Side-chain substitutions in a nanobody modelled against a Streptomyces response regulator

The surface covered by the nanobody was largely helical, with short stretches of loop, and mixed acidic and basic side chains with exposed nonpolar ones. It belonged to a Streptomyces response regulator transcription factor, of which the sequence used may represent a single domain. All structures were predictions, and every statement about binding was computed from their interfaces, not measured.

Target sequence: MRELSAREREIAHLVGRGLTNKEIGKELFVSSKTVEQHLSHVYEKLALTNRRELRDHVQRGILTQGN

Starting nanobody sequence: QVQLQESGGGLVQAGGSLRLSCAASERTRSAAYMGWFRQGPGKEREFAAAIRRRIGLAYYADSVKGRFTISRDNDKNTVYLQMNSLKPDDTAVYYCAAMDLSDDSTKFGVSDVKYWGQGTQVTVSS

In silico complex, binder last:
């Protein structure tokens, strides 16, 4: 699995919390188009196809890390 | 004028715990991350832990993962480092840092730091 950048991890984390691209952009001070571009790299690096799969992936990972 | 002020360092026996605090000034709020670097005797200053202040996502060096926990209290503009299961190799001056990363970065380095604290000594005896 290819390593995510810090920005990619942060965007994935916020997707897992249910934020939209606009809301993520507000949190990270970037445009929603920039968020979408980062998400396409995240999907490729994690071998996922869509936002729903990413949310599930992140939430499953959060549960296993949260002890 | 001190922008970052550490506290909580000291002497502890191996296996023990310490909690560091870092109070940050309002001027540091522009930096997206706060965290800790450390410098052991005869070594370079190295990354230990960081937290993305707005969202609370934490990052750790492999050498401390599972033993150290970083947290923040945004109302007090303060970051904490809980250090458990301390080893003699953890002996170092611990520096609070306020920093930013480029979009493509996967790790934290000293060149990313905008503000440094004065440092607090942690000594772990065997």
């Amino acid at each position: 699995m290819r390593e995510l950048s810090a920005r990619e991890r942060e965007i994935a984390h916020l997707v897992g919390r249910g934020l939209t691209n606009k809301e993520i952009g507000k949190e990270l001070f970037v445009s929603s188009k920039t968020v979408e571009q980062h998400l396409s790299h995240v999907y490729e690096k994690l071998a996922l196809t869509n936002r729903r799969e990413l949310r599930d992936h992140v939430q499953r990972g959060i549960l296993t890390q949260g002890n | 004028q001190v922008q970052l002020q550490e506290s909580g360092g000291g002497l502890v026996q191996a296996g023990g715990s310490l909690r560091l605090s870092c109070a940050a000034s309002e001027r540091t709020r522009s930096a997206a991350y706060m965290g800790w670097f450390r410098q052991g005797p005869g070594k370079e200053r190295e990354f230990a832990a960081a937290i993305r202040r707005r969202i609370g996502l934490a990052y750790y060096a492999d050498s401390v993962k599972g033993r150290f926990t970083i947290s923040r209290d945004n109302d007090k503009n303060t970051v904490y480092l809980q250090m458990n299961s301390l080893k003699p190799d953890d002996t170092a001056v611990y520096y609070c840092a306020a920093m930013d990363l480029s979009d493509d970065s996967t790790k934290f380095g000293v060149s990313d730091v905008k503000y440094w604290g004065q440092g607090t000594q942690v000594t772990v005896s065997s």

Residues were numbered sequentially along each chain, without an antibody numbering scheme. A script made substitutions in the nanobody, and each candidate was built on and compared with the best design so far, termed the incumbent.

The first candidate carried S105A in CDR3, where the serine formed a backbone-to-backbone hydrogen bond with target A6. The substitution was predicted to stabilize the complex and was retained. Alanine kept the same bond, suggesting that the hydroxyl was dispensable, although the contacts did not explain the gain.

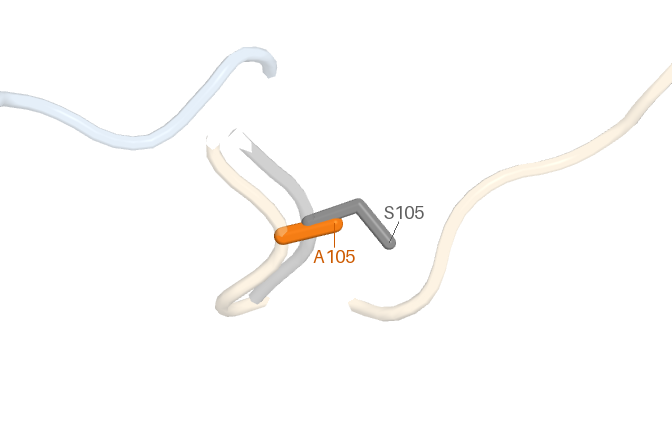
S105A is shown with the old side chain in gray and the new one in orange; target residues, blue in the close-ups, were too distant to be drawn here. Here and below, any dashes link polar atoms that lie close in one sampled model; some don't hold up in repeat predictions, and the text doesn't count them.

Next, I55N in CDR2 was combined with L101Y in CDR3. I55 had packed against target E10 and L14, while L101 only grazed target A6 and R7. This candidate was predicted to bind much more weakly and was discarded. No reliable pose emerged. A polar amide may have been a poor partner for L14, but the bulkier tyrosine could also have been responsible.

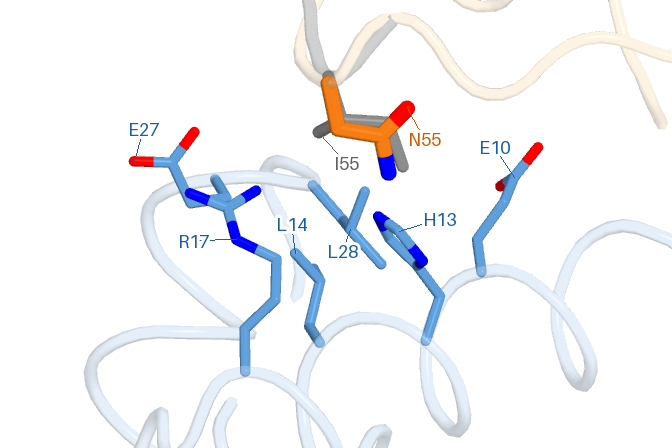
I55N is overlaid on the earlier design's pose, with target E10, H13, L14, R17, E27 and L28.

L57Y and K107S followed. L57, in CDR2, lay against target R9, E10 and H13, whereas K107 in CDR3 had no persistent target contact. The pair was predicted to strengthen binding and entered the incumbent. Y57 touched the same residues, and S107 remained off the interface. A flat ring may have covered this stretch of helix better than leucine, though its contribution was not separated from removal of the lysine.

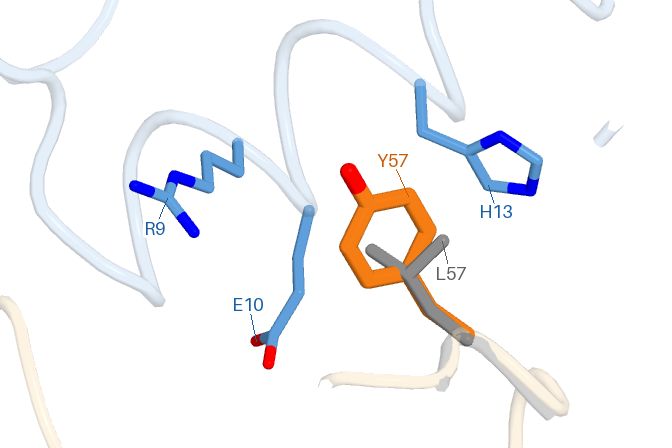
L57Y is shown with target R9, E10 and H13.

Another candidate joined R52H to D104S. R52, in CDR2, packed on and formed a salt bridge with target E10, but also lay near the like-charged target R7; D104 in CDR3 just brushed target S5. The candidate was predicted to bind more tightly, and both substitutions were kept. H52 packed against target E10 and L28, while S104 stayed marginal. Relief of repulsion from R7, together with the new packing, may have outweighed the lost salt bridge.

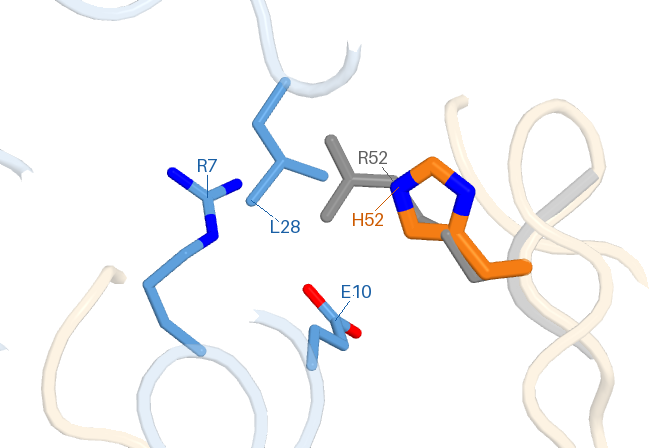
R52H is shown with target R7, E10 and L28.

Y57A and Y59M replaced the CDR2 tyrosines together. Y57 covered target R9, E10 and H13, and Y59 packed on target A6 and E10, hydrogen bonding to the A6 backbone and to E10. The change was predicted to destabilize the complex and was rejected. A57 no longer reached R9, and M59 touched only R9. Elsewhere, nanobody I55 gained a backbone hydrogen bond to target H13 and L101 packed on A6, but Y33, H52 and R54 each lost packing, and nanobody D62 approached the like-charged target E3. Removing the rings apparently shifted the fit across the site.

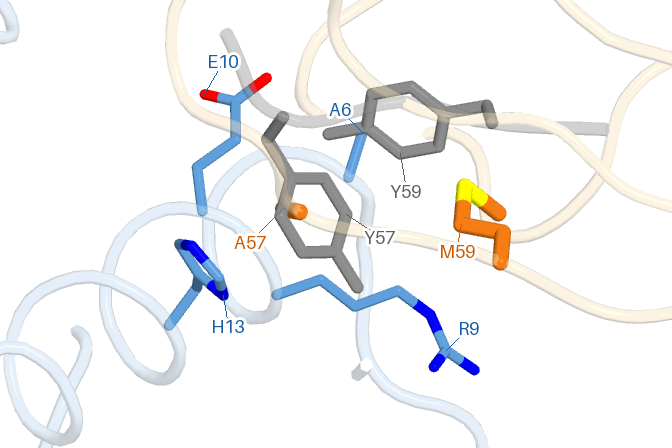
Y57A and Y59M are shown with target A6, R9, E10 and H13.

I55V was then paired with L101N. In the incumbent, I55 rested against target E10, L14 and L28, and L101 made only glancing contact with target A6. The pair was predicted to weaken binding greatly and was dropped. The nanobody could not be placed with confidence. Valine may have been too short for the leucine patch, or L101 may have supported its own loop.

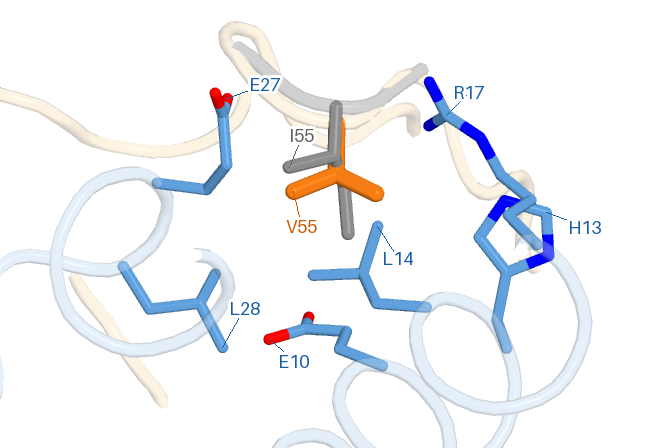
I55V is overlaid on the earlier design's pose, with target E10, H13, L14, R17, E27 and L28.

I55V appeared again, this time with R54T. Beside I55 and its contacts with target E10, L14 and L28, R54 formed a salt bridge with target E27, hydrogen bonded to its backbone and packed on both E27 and F29. This combination was predicted to destabilize the complex severely, leaving the incumbent unchanged. T54 scarcely reached E27, and V55 retained only L14. H52 also lost target L28, and Y57 lost target E10. The shorter side chains probably loosened the hold of CDR2 as a whole.

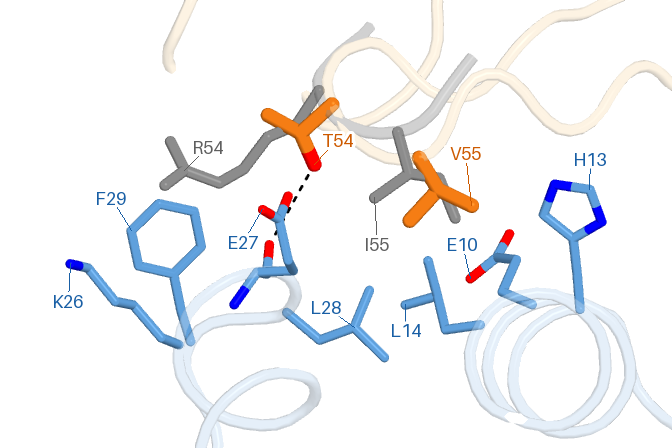
I55V and R54T are shown with target E10, H13, L14, K26, E27, L28 and F29.

A32E in CDR1 and D100N in CDR3 altered residues that had no sustained contact with the target. The resulting nanobody was predicted to bind more tightly and became the incumbent. E32 formed a salt bridge with target R7, although it also lay near the acidic target E10; N100 made no lasting contact. The new charge pair was a plausible source of the gain, but an indirect effect of D100N could not be excluded.

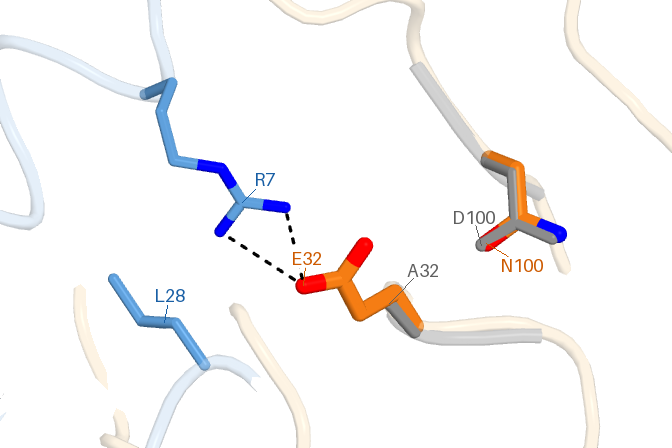
A32E and D100N are shown with target R7 and L28.

The next candidate combined Y59I and D103L. Y59 packed on and hydrogen bonded with target A6 and E10. D103, in CDR3, formed a salt bridge with target R7, made a backbone hydrogen bond to target S5 and packed on target H38. Binding was predicted to weaken sharply, and neither substitution was kept. No dependable pose was obtained. The aliphatic replacements could supply neither the hydroxyl nor the negative charge that had suited these polar partners.

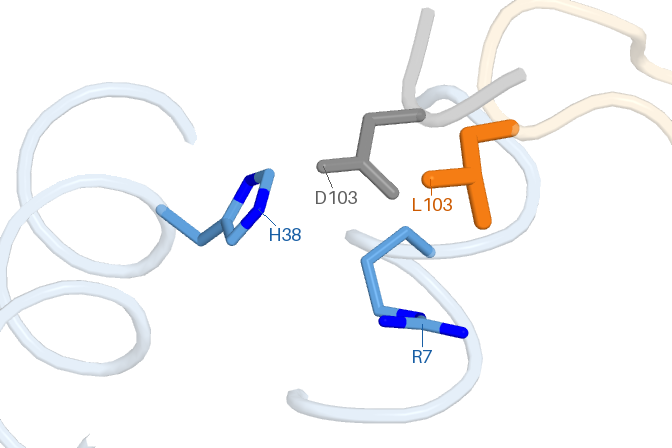
D103L is shown with target R7 and H38.

R54P and T106G were introduced together. R54 engaged target E27 and F29, while T106 in CDR3 packed against target E3. The pair was predicted to destabilize the complex greatly and was set aside. The binding mode was left uncertain. Proline could not pair with E27 and glycine offered no side chain to E3; either might also have changed the shape of its loop.

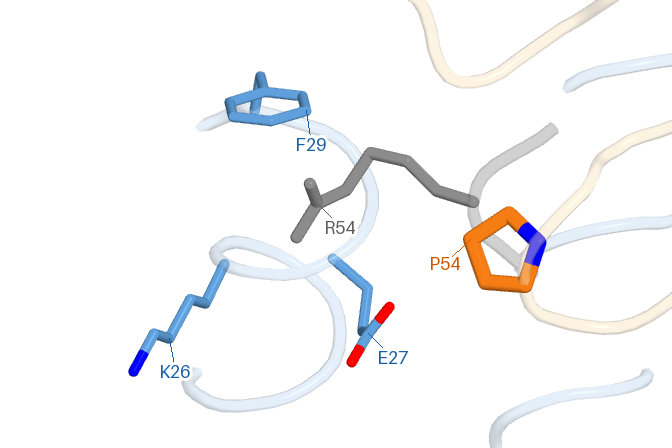
R54P is shown with target K26, E27 and F29.

Y57W and T106L enlarged the residues that lay on target R9, E10 and H13 and on target E3, respectively. This candidate was predicted to bind far more weakly and was not pursued. Modelling gave no trustworthy arrangement of the chains. The indole may have been too large for its site, or leucine ill suited to an acidic neighbour.

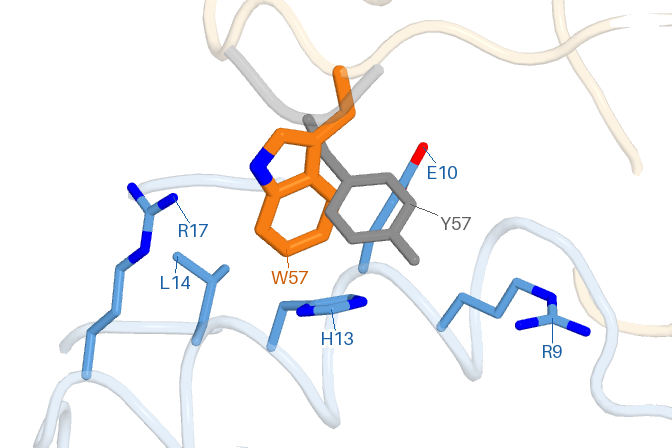
Y57W is shown with target R9, E10, H13, L14 and R17.

Y57K was tested with S104D, which restored the starting aspartate. Y57 spanned target R9, E10 and H13, and S104 lightly touched target S5. The substitutions were predicted to weaken binding, so the incumbent stood. K57 packed only on H13, and D104 remained peripheral. A flexible, positively charged chain was probably a poor substitute for a ring beside R9, though the aspartate may have contributed.

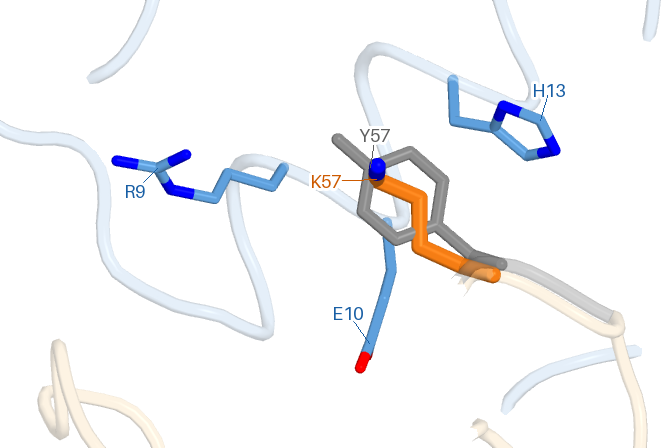
Y57K is shown with target R9, E10 and H13.

Y59R, made alone, replaced the tyrosine that packed on and hydrogen bonded with target A6 and E10. It was predicted to destabilize the complex substantially and was rejected. R59 lay against the like-charged target R9 and hydrogen bonded to the backbone of target N67. Nanobody L101 gained packing on A6, and D103 gained backbone bonds to target A6 and R7, but E32 lost its salt bridge with R7 and Y33 its packing on E10. Loss of the tyrosine's bonds, compounded by charge repulsion, likely disturbed the surrounding interface.

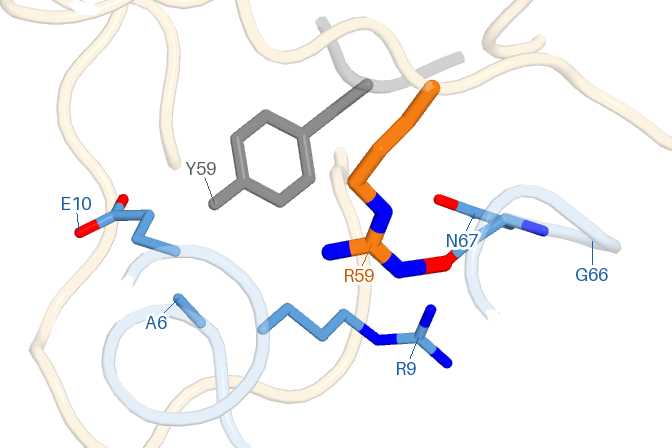
Y59R is shown with target A6, R9, E10, G66 and N67.

Y57N and L101R changed the ring lying on target R9, E10 and H13 and the leucine at the edge of target A6. The candidate was predicted to bind much more weakly and was discarded. Its position on the target was unresolved. Asparagine offered less packing surface, and arginine may have brought an unfavorable charge toward target R7.

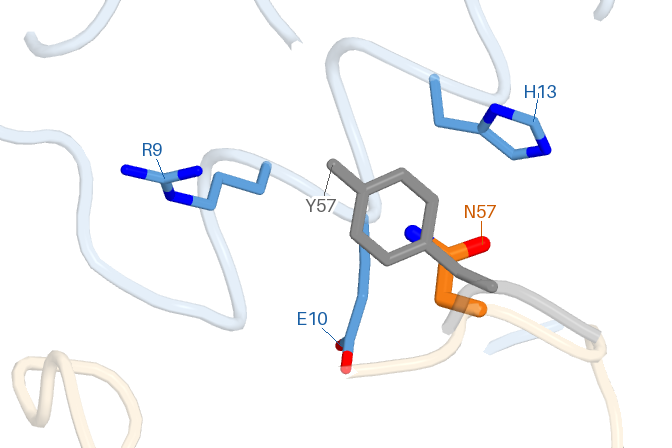
Y57N is shown with target R9, E10 and H13.

D103Y and A105M both fell in CDR3, where D103 contacted target S5, R7 and H38, and the A105 backbone bonded to that of target A6. Together they were predicted to weaken binding markedly and were not retained. No convincing complex was modelled. Tyrosine removed the charge facing R7, and the added bulk at either position may have hindered close backbone approach.

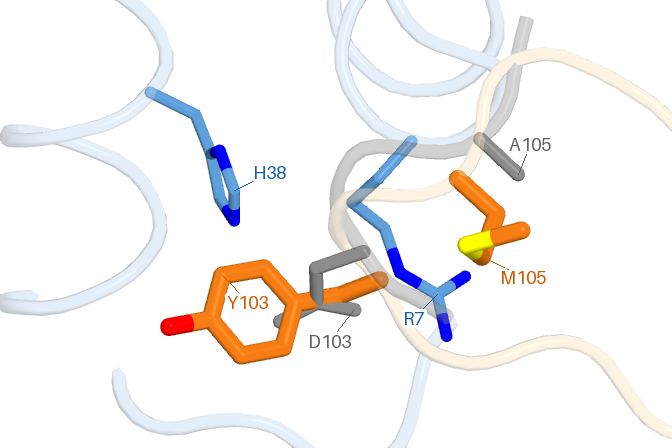
D103Y and A105M are shown with target R7 and H38.

I55Q was combined with D103V. I55 had packed on target E10, L14 and L28, and D103 had engaged target S5, R7 and H38. The pair was predicted to destabilize the complex severely, and the incumbent remained. Again no pose was reliable. A polar group at the leucine patch and a nonpolar one beside R7 plausibly mismatched both sites.

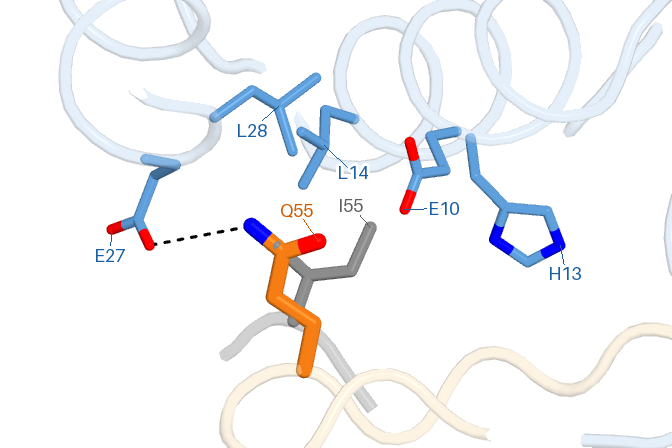
I55Q is shown with target E10, H13, L14, E27 and L28.

Y33F and L101Q came next. Y33, in CDR1, packed on and hydrogen bonded to target E10, whereas L101 only skimmed target A6. This nanobody was predicted to bind far more weakly and was dropped. Its docking was too uncertain to assign contacts. Phenylalanine lacked the hydroxyl for E10, but every candidate altering L101 had fared similarly, so the cause remained ambiguous.

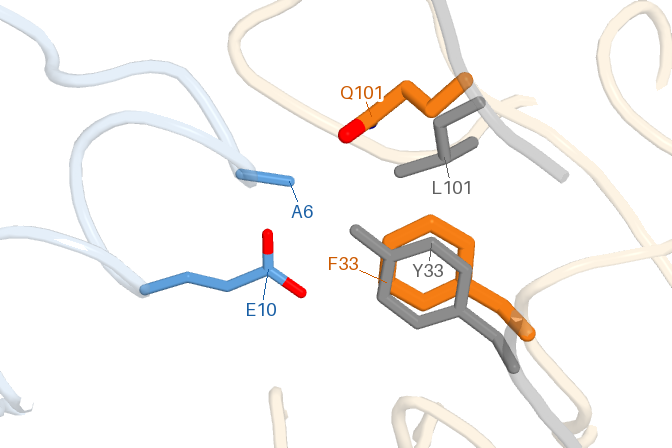
Y33F and L101Q are shown with target A6 and E10.

Y57I alone replaced the ring packed against target R9, E10 and H13. The substitution was predicted to weaken binding and was not adopted. I57 kept E10 and H13 but lost R9. Nanobody Y59 also stopped packing on E10, while E32 no longer lay close to that residue. The branched side chain apparently covered the helix less completely than tyrosine.

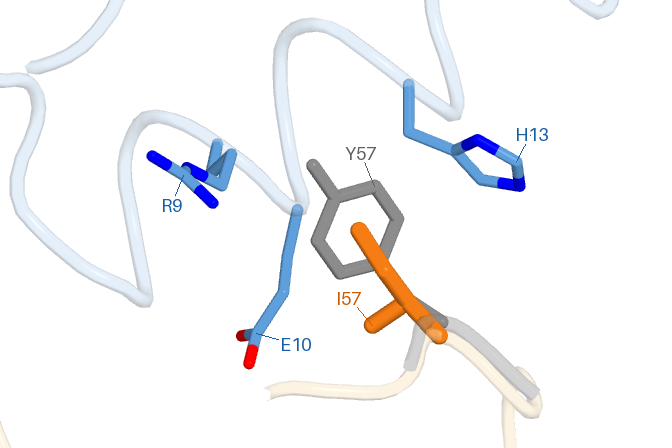
Y57I is shown with target R9, E10 and H13.

The best design overall carried A32E, R52H, L57Y, D100N, D104S, S105A and K107S. It was predicted to bind much more tightly than the starting nanobody, with moderate confidence in the modelled interface.

Final nanobody sequence: QVQLQESGGGLVQAGGSLRLSCAASERTRSAEYMGWFRQGPGKEREFAAAIHRRIGYAYYADSVKGRFTISRDNDKNTVYLQMNSLKPDDTAVYYCAAMNLSDSATSFGVSDVKYWGQGTQVTVSS

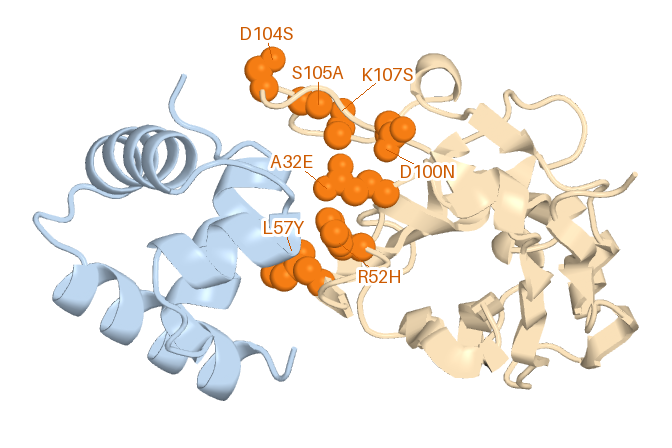
The whole final complex is shown with the target in pale blue, the nanobody in pale orange and the side chains that differ from the start as orange spheres.

Taken together, the predictions favored a binder that surrounded target E10 with hydrogen-bonding tyrosines at nanobody positions 33 and 59 and a histidine at 52, and laid another tyrosine, at 57, across target R9, E10 and H13. They favored acidic residues at 32 and 103 facing target R7, arginine at 54 for target E27 and F29, and isoleucine at 55 against target L14 and L28. In CDR3, the preferred design had alanine at 105, its backbone bonded to target A6, and threonine at 106 against target E3, and it kept L101 despite that residue's slight contact.

The predictions disfavored positive charge near target R7 and R9, shorter or polar residues at 55, loss of the aspartate at 103, and every tested replacement of Y57 or Y59. Support was most direct for A105, Y57 and Y59, which were examined through single substitutions; the other preferences were inferred from paired changes and modelled contacts.